# Antibody variants against an antibiotic biosynthesis monooxygenase

This site on antibiotic biosynthesis monooxygenase posed a mixed chemical problem. Its largely helical surface placed acidic, basic and amide side chains beside small hydrophobic patches, so a binder had to cover nonpolar surface without stranding polar groups away from water.

Target sequence: MAYVVQAVWTARDGEESAVADIVRIITPLSRQEPGNLGYQAHVSTDDPRRFMIYEQYVDAAAFEAHRASAHFQKYVVGDCLARLASREVVAYEPLDP

Starting antibody Fv: VH: QVQLVQSGAEVKKPGASVKVSCKASGYTFTRYFMNWMRQAPGQGLEWMGWIIPDAGKATYADKFQGRVTFTLDTSISTAYMELSRLRSDDTAVYYCARDDYGSDIKAEYWGQGTLVTVSS VL: DVVMTQSPLSLPVTLGQPASISCRSSQSLLLKNGNNPLHWYLQKPGQSPQLLIYLASKRFSGVPDRFSGSGSGTDFTLKISRVEAEDVGVYYCMQMYYGPPTFGQGTKLEIK

Folding the sequences together gives this model.
């Protein structure tokens, strides 16, 4: 069964553009990962600082491989996290196949 | 033209620290990761870590964790690597190398290298 | 860490003859889009490394077309169609996709 991750990132005031740019960079890199089944980022229609990323992996180990990747370490850990006011990451299983 | 110009050679005693500078020109400094590598005499290349100038956040290779610090002065487009508690086996040429942010090209430009000699 | 293993470690070559260097990674570098994030560098005597090939097969700007890269997954090859005196130095493969970046041990190319 797929391992589903929802990440909600809220940018600090004035960091919205930079966060959006980082998300645009990491999206195709994440989609190339052997264990990735999907990676799609969204911005809130109400709050331009709020982003939601819908991620799917073949299993939990594939999600851990995503976090260990050079692009995650570079762009998320090395850049994006410092621009966020908050970050929430929750894992799910598909309710319906 | 992209250039990375490093500070000159240094001779240090064991237990001291060394700080190597890498001045960048010809590109938007905050757009790119800066890698630090080293090469002991007659040996291969070893990655020490990287830093992104805009965020100021560094990642260090496990071997150097706790002994190395990367810092920046973005006003003069300069990266710094400081290695502390030096040992004789830290004798090496230290390189900075630019890593393209968001593209498939990696470490495409290198500094000229800085020889650090650690001897008693 | 991904281990990069080069062979040969020493490569004496006659001027004008071809040369071939092998690099093997401890895990597959093949991505879903068909790319392999495997890069080749040349360090000429007394100089810093310079990028030759990126993504296994793409020639970096200004690199002569006698240099070519091939391979996929775990096995990669750098070829020089006709070795010139300026090609002397140590060749490194490197990956920077999984965990910490890692280099091969180097292949020293010499004119015999």
């Amino acid at each position: 069964m797929a391992y589903v991750v929802q990440a909600v990132w809220t940018a600090r005031d004035g960091e919205e553009s930079a966060v959006a740019d980082i998300v645009r960079i990491i999206t195709p890199l994440s989609r190339q990962e052997p264990g990735n089944l999907g990676y799609q980022a969204h911005v809130s229609t109400d709050d331009p600082r709020r982003f939601m990323i819908y991620e799917q992996y073949v299993d939990a180990a594939a999600f851990e491989a995503h976090r260990a990747s050079a692009h995650f370490q570079k762009y998320v850990v090395g850049d994006c996290l410092a621009r966020l006011a908050s970050r929430e990451v929750v894992a799910y299983e598909p309710l319906d196949p | 033209q992209v250039q990375l110009v490093q500070s000159g050679a240094e001779v240090k005693k064991p237990g001291a620290s060394v700080k190597v500078s890498c001045k960048a020109s010809g590109y938007t400094f905050t757009r790119y990761f800066m890698n630090w590598m080293r090469q002991a005499p007659g040996q291969g290349l070893e990655w020490m870590g990287w830093i992104i100038p805009d965020a100021g956040k560094a990642t260090y290779a496990d071997k150097f964790q706790g002994r190395v610090t990367f810092t920046l002065d973005t006003s003069i487009s300069t990266a710094y690597m400081e290695l502390s508690r030096l040992r004789s086996d830290d004798t090496a040429v230290y390189y900075c190398a630019r890593d393209d942010y968001g593209s498939d090209i990696k470490a495409e430009y290198w500094g000229q290298g800085t020889l650090v000699t650690v001897s008693s | 860490d991904v281990v990069m293993t080069q062979s040969p470690l020493s490569l004496p070559v006659t001027l004008g003859q071809p040369a071939s260097i092998s690099c093997r990674s401890s895990q597959s570098l093949l991505l879903k889009n068909g790319n392999n994030p495997l890069h080749w560098y040349l360090q000429k005597p007394g100089q810093s490394p310079q990028l030759l090939i990126y993504l296994a097969s793409k020639r970096f700007s200004g690199v002569p077309d006698r240099f070519s890269g091939s391979g996929s997954g775990t096995d990669f090859t750098l070829k020089i169609s006709r070795v010139e005196a300026e090609d002397v130095g140590v060749y490194y493969c490197m990956q920077m996709y999984y965990g910490p970046p890692t280099f091969g041990q180097g292949t020293k190319l010499e004119i015999k």

All structures, and the direction of every binding change, were computed and never checked by measurement. The prefixes H: and L: mark the antibody's heavy and light chains, and residues without a prefix belong to the target. Numbering is sequential along each chain and follows no antibody scheme. Each design was built from the running best and compared with it.

## L:L31N

Asparagine at this CDR-L1 position gave a poorer predicted binder. L:Leu31 had rested against the target's Gln32. The variant could not be placed reliably, so its contacts were unknown, although a polar amide may have been a poor substitute for leucine's nonpolar surface. The starting design remained the running best.

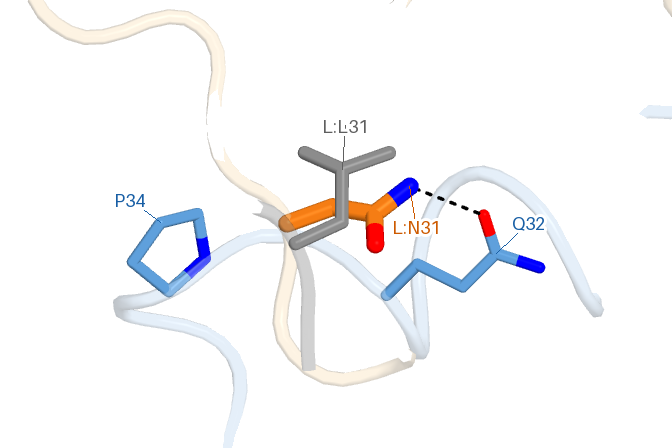
L:L31N is shown with the old side chain in gray, the new one in orange, and the target's Gln32 and Pro34 in blue. Each close-up shows one of several predicted models, with close polar atoms joined by dashes; the text goes by what most predictions agree on, which may be fewer bonds.

## H:P53S + H:A55T + L:G99F

Together, these replacements were predicted to boost binding greatly, and all three were carried forward. In CDR-L3, L:Phe99 kept the backbone hydrogen bond that glycine had made with Ala68 and added packing against Gln73. In CDR-H2, neither H:Pro53 nor H:Ser53 made steady target contact, while H:Thr55 grazed Asp79 and Arg83 where alanine had grazed Gly78 and Asp79.

Elsewhere, H:Arg31 gained a salt bridge to Asp79, and H:Trp50 lost its contact with Ala70. The added ring plausibly helped by covering more surface, but this design could not separate the three contributions.

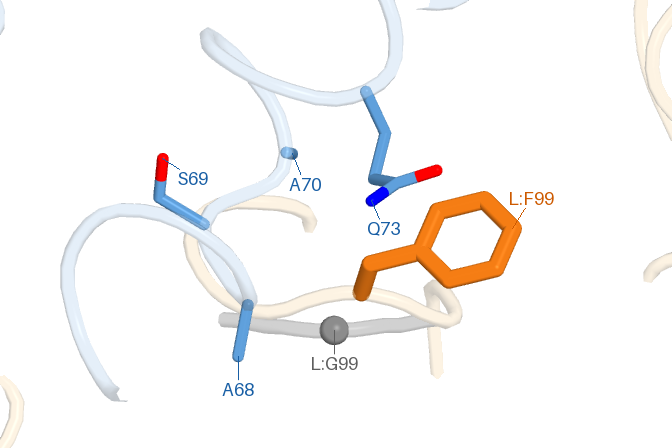
L:G99F is shown beside the target's Ala68, Ser69, Ala70 and Gln73.

## H:W50L

This design was a far poorer predicted binder and was set aside. H:Trp50 in CDR-H2 had lain against Gln73 and Lys74, whereas leucine only brushed Lys74. H:Asp100 gained a backbone hydrogen bond to Lys74, but Asp79 lost both its salt bridge with H:Arg31 and its hydrogen bond with H:Tyr101. The broad indole probably gave two long target side chains a platform that leucine was too small to supply.

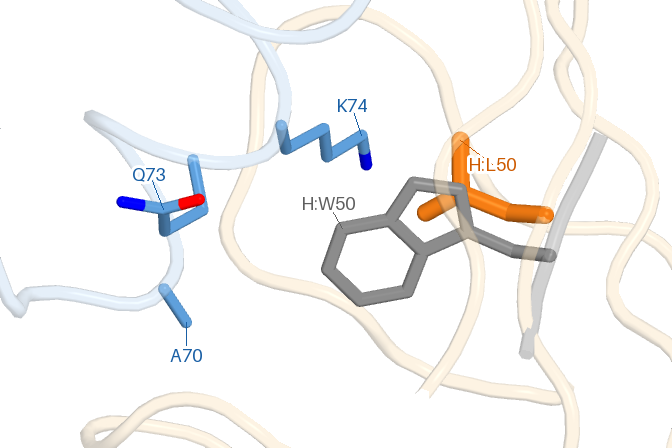
H:W50L appears with the target's Ala70, Gln73 and Lys74.

## H:F33Y

Adding a hydroxyl to this CDR-H1 ring was predicted to diminish binding sharply, so phenylalanine stayed. H:Phe33 had contacted both Lys74 and Tyr75, while tyrosine retained only Lys74. The bonds from H:Arg31 and H:Tyr101 to Asp79 disappeared again. A hydroxyl needs room and a hydrogen-bond partner, and this position may have lacked one or both.

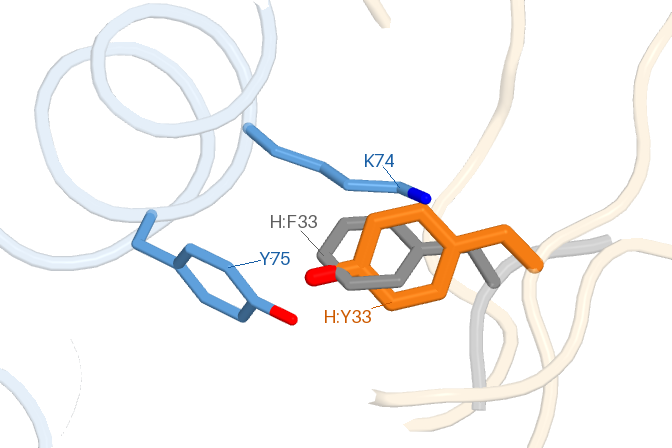
H:F33Y is drawn next to the target's Lys74 and Tyr75.

## H:R31L

The leucine variant was a much poorer predicted binder and was not kept. H:Arg31 in CDR-H1 had paired with Asp79, although it also lay near the positive Arg83. Leucine made no lasting target contact, and H:Trp50 regained its packing against Ala70. The salt bridge was apparently worth more than relief from the nearby like charge.

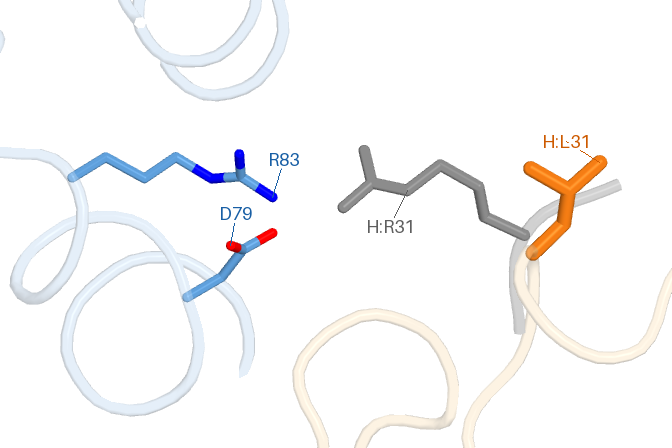
H:R31L is shown with the target's Asp79 and Arg83.

## L:N33P

Proline here was predicted to diminish binding greatly, leaving the running best unchanged. L:Asn33 in CDR-L1 had both packed against Gln32 and hydrogen-bonded to it, whereas proline had no steady hold on the target. H:Arg31 also lost its salt bridge to Asp79. Proline cannot donate a hydrogen bond and restricts the backbone, so it may have distorted the loop as well as removing a polar partner.

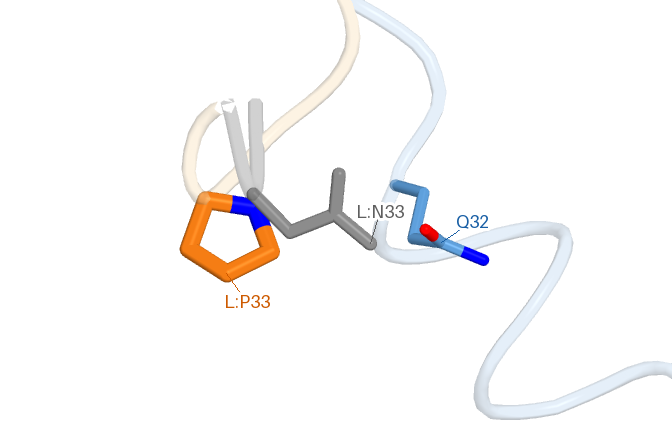
L:N33P appears beside the target's Gln32.

## H:W50Y + L:Y97H + L:Y98V

This combination was a far poorer predicted binder, and none of it was retained. Beforehand, H:Trp50 had covered Gln73 and Lys74. In CDR-L3, L:Tyr97 had made a backbone hydrogen bond with Ala70 and leaned on His71, while L:Tyr98 had lightly touched Pro34, Ala68 and Ala70.

The variant had no trustworthy bound arrangement from which to read new contacts. Shrinking three aromatic side chains at once may have removed too much packing surface, but no single replacement could be blamed.

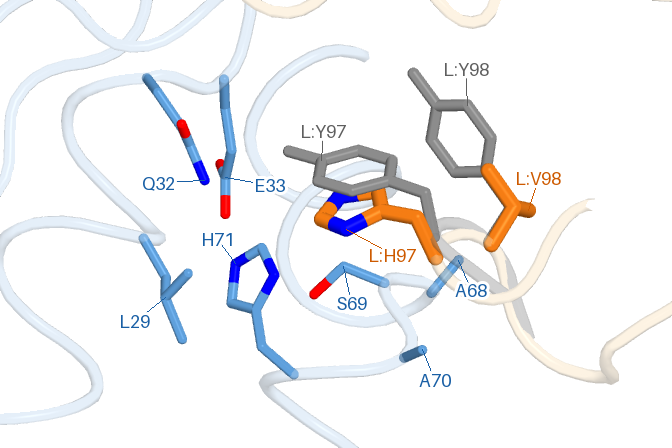
L:Y97H + L:Y98V are shown with the variant laid onto the earlier design's pose, near target residues including Gln32, Ala68, Ala70 and His71.

## H:Y101Q

Glutamine at this CDR-H3 position was predicted to diminish binding and was dropped. H:Tyr101 had packed against Ile25 and Tyr75 while hydrogen-bonding to Asp79. Glutamine merely grazed Tyr75. Tyrosine probably suited the spot because it combined a ring for the hydrophobic patch with a hydroxyl for the neighbouring carboxylate.

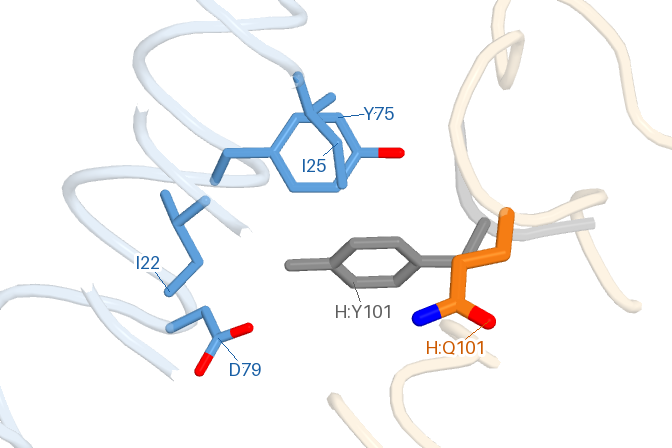
H:Y101Q is drawn among the target's Ile22, Ile25, Tyr75 and Asp79.

## H:K57Y

This replacement produced a poorer predicted binder, and lysine was retained. H:Lys57 in CDR-H2 had lain against Gly78, and tyrosine reached both Val77 and Gly78. However, H:Arg31 lost its salt bridge to Asp79, along with its proximity to Arg83. The wider local packing may have come at the cost of a less favourable fit elsewhere.

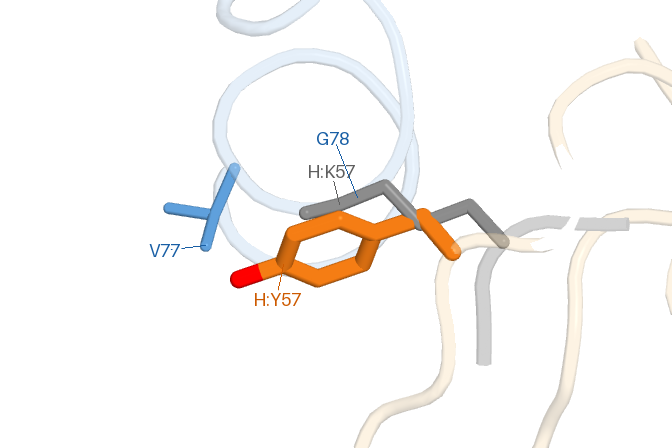
H:K57Y is shown alongside the target's Val77 and Gly78.

## H:T55I

Predicted binding was essentially unchanged by isoleucine, so the running best kept threonine. H:Thr55 had only skimmed Asp79 and Arg83, whereas isoleucine settled against Asp79. Extra nonpolar contact with a charged residue apparently offered little net benefit.

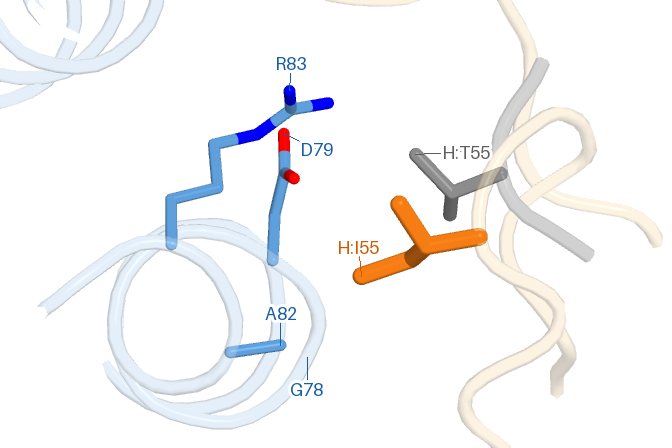
H:T55I appears with the target's Gly78, Asp79, Ala82 and Arg83.

## H:S103R

The arginine variant was a poorer predicted binder and was set aside. H:Ser103 in CDR-H3 had made glancing contact with Tyr75. Arginine found no steady partner, and the salt bridge between H:Arg31 and Asp79 was lost. Its bulk or charge may have unsettled the fit, though the local contacts offered little explanation.

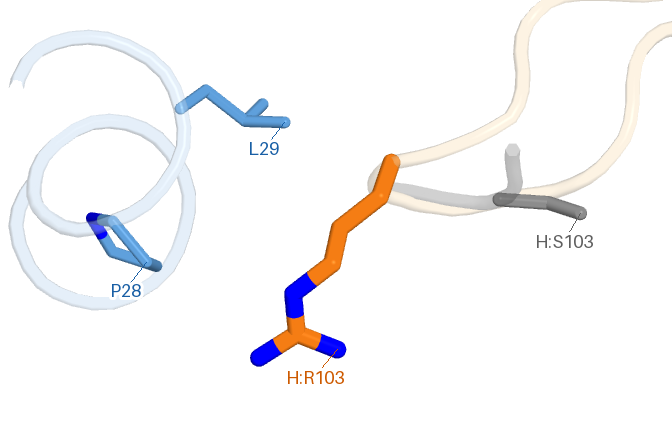
H:S103R is shown near the target's Pro28 and Leu29, with the old binder laid onto the new pose.

## H:D99Y

Tyrosine was predicted to diminish binding severely, and aspartate stayed. H:Asp99 in CDR-H3 had formed a salt bridge with Lys74. The variant's placement was too uncertain to interpret, but the replacement removed a countercharge for that lysine and introduced a ring that may not have fitted.

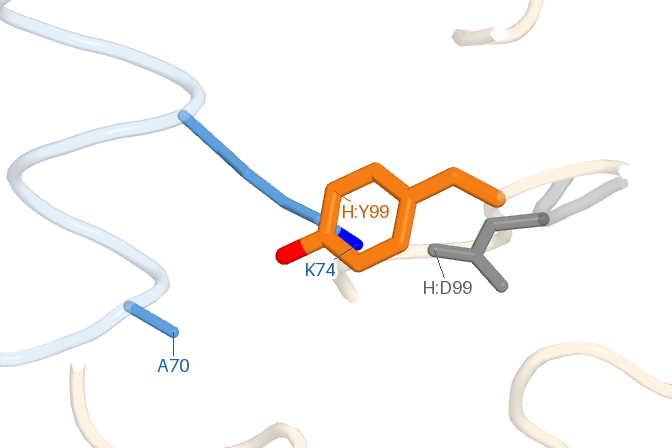
H:D99Y is drawn near the target's Ala70 and Lys74, with the variant laid onto the earlier design's pose.

## H:K106D

Reversing this CDR-H3 charge gave a better predicted binder, which became the running best. H:Lys106 had held a positive charge close to the target's Lys74, and aspartate formed a salt bridge with it instead. The gain most likely came from turning repulsion into attraction, giving Lys74 a second acidic partner alongside H:Asp99.

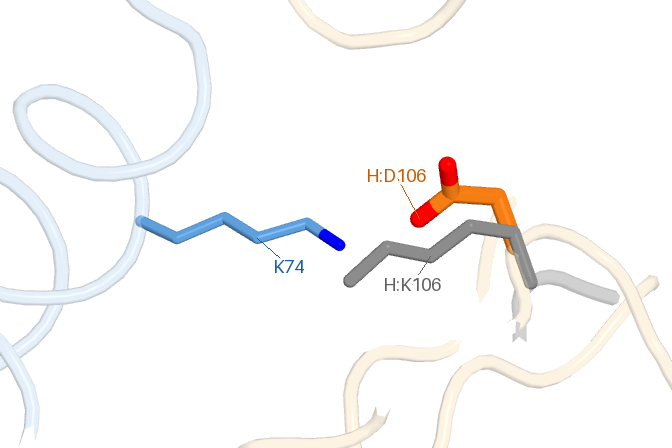
H:K106D appears beside the target's Lys74.

## H:I52F

Phenylalanine at this CDR-H2 position was predicted to boost binding and was carried forward. Both H:Ile52 and H:Phe52 rested against Asp79, so the new contacts arose elsewhere: H:Thr55 packed against Ala82, H:Asp99 against Lys74, and L:Met96 against Ala70. The larger, flatter side chain may have helped both chains seat more closely.

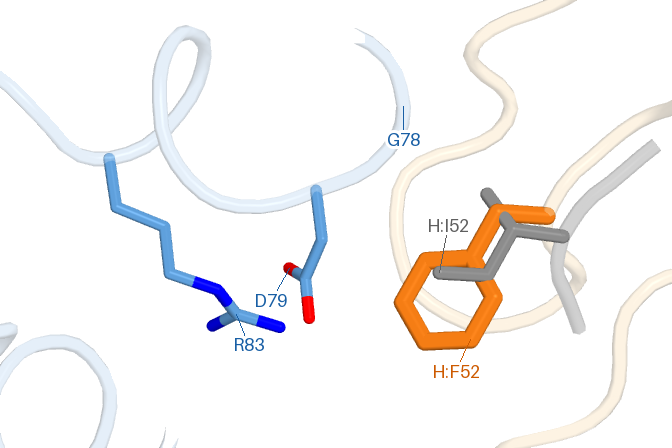
H:I52F is shown with the target's Gly78, Asp79 and Arg83.

## H:S53P

Returning to the starting proline yielded a better predicted binder and a new running best. Neither residue contacted the target steadily. H:Phe33 gained packing against Gly78 and H:Lys57 against Val77, while H:Tyr101 lost its packing against Asp79 but kept the hydrogen bond. Proline may have acted indirectly by shaping CDR-H2. This also suggested that serine had not driven the earlier three-replacement gain, although the surrounding sequence had since changed.

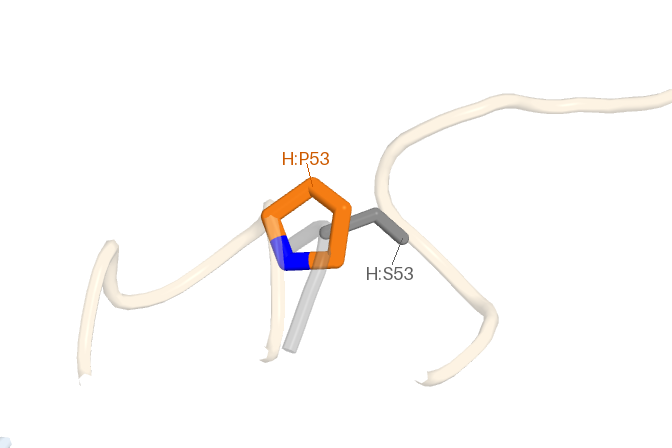
H:S53P is shown with no target residue close enough to be drawn.

## The overall best design

The best design carried H:I52F + H:A55T + H:K106D + L:G99F relative to the start. It was a far better predicted binder than the starting antibody, and its interface was modelled with confidence.

Final sequence: VH: QVQLVQSGAEVKKPGASVKVSCKASGYTFTRYFMNWMRQAPGQGLEWMGWIFPDTGKATYADKFQGRVTFTLDTSISTAYMELSRLRSDDTAVYYCARDDYGSDIDAEYWGQGTLVTVSS VL: DVVMTQSPLSLPVTLGQPASISCRSSQSLLLKNGNNPLHWYLQKPGQSPQLLIYLASKRFSGVPDRFSGSGSGTDFTLKISRVEAEDVGVYYCMQMYYFPPTFGQGTKLEIK

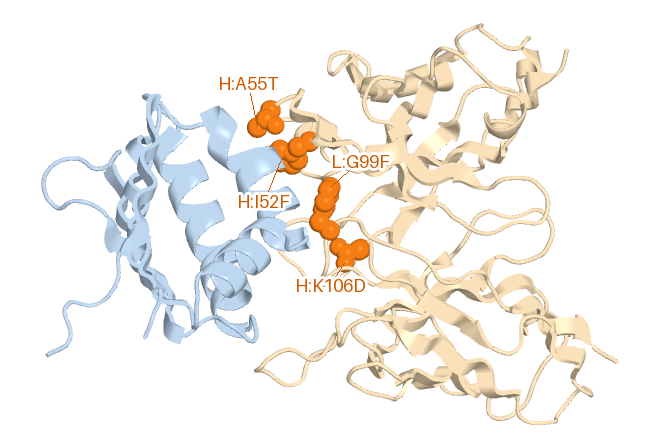
The whole final complex is shown with the target in pale blue, the binder in pale orange, and side chains that differ from the start as orange spheres.

## What this target wanted from a binder

The predictions favoured surrounding the target's Lys74 with two kinds of chemistry: acidic H:Asp99 and H:Asp106 for its charge, and aromatic H:Phe33 and H:Trp50 for packing. Along the same stretch, they favoured H:Tyr101 spanning Ile25, Tyr75 and Asp79, and H:Phe52 against Asp79, with H:Pro53 next to it in the loop. Arginine was preferred to leucine at H:31, although its salt bridge to Asp79 was easily lost and was not among the final model's main contacts. H:Asp54 paired with Arg83 but was never varied.

On the light chain, the favoured designs held Gln32 with nonpolar L:Leu31 and hydrogen-bonding L:Asn33. Backbone hydrogen bonds tied L:Lys32 to Gln32 and CDR-L3 to Ala68 and Ala70. L:Phe99 added a ring against Gln73, though it was never tested alone.

The predictions argued against a positive charge beside Lys74, smaller side chains in place of H:Trp50 or H:Tyr101, a hydroxyl on H:Phe33, and proline in place of L:Asn33. Added bulk was not enough in itself: it was neutral at H:55 and unfavourable at H:57 and H:103, where it came with the loss of a salt bridge elsewhere.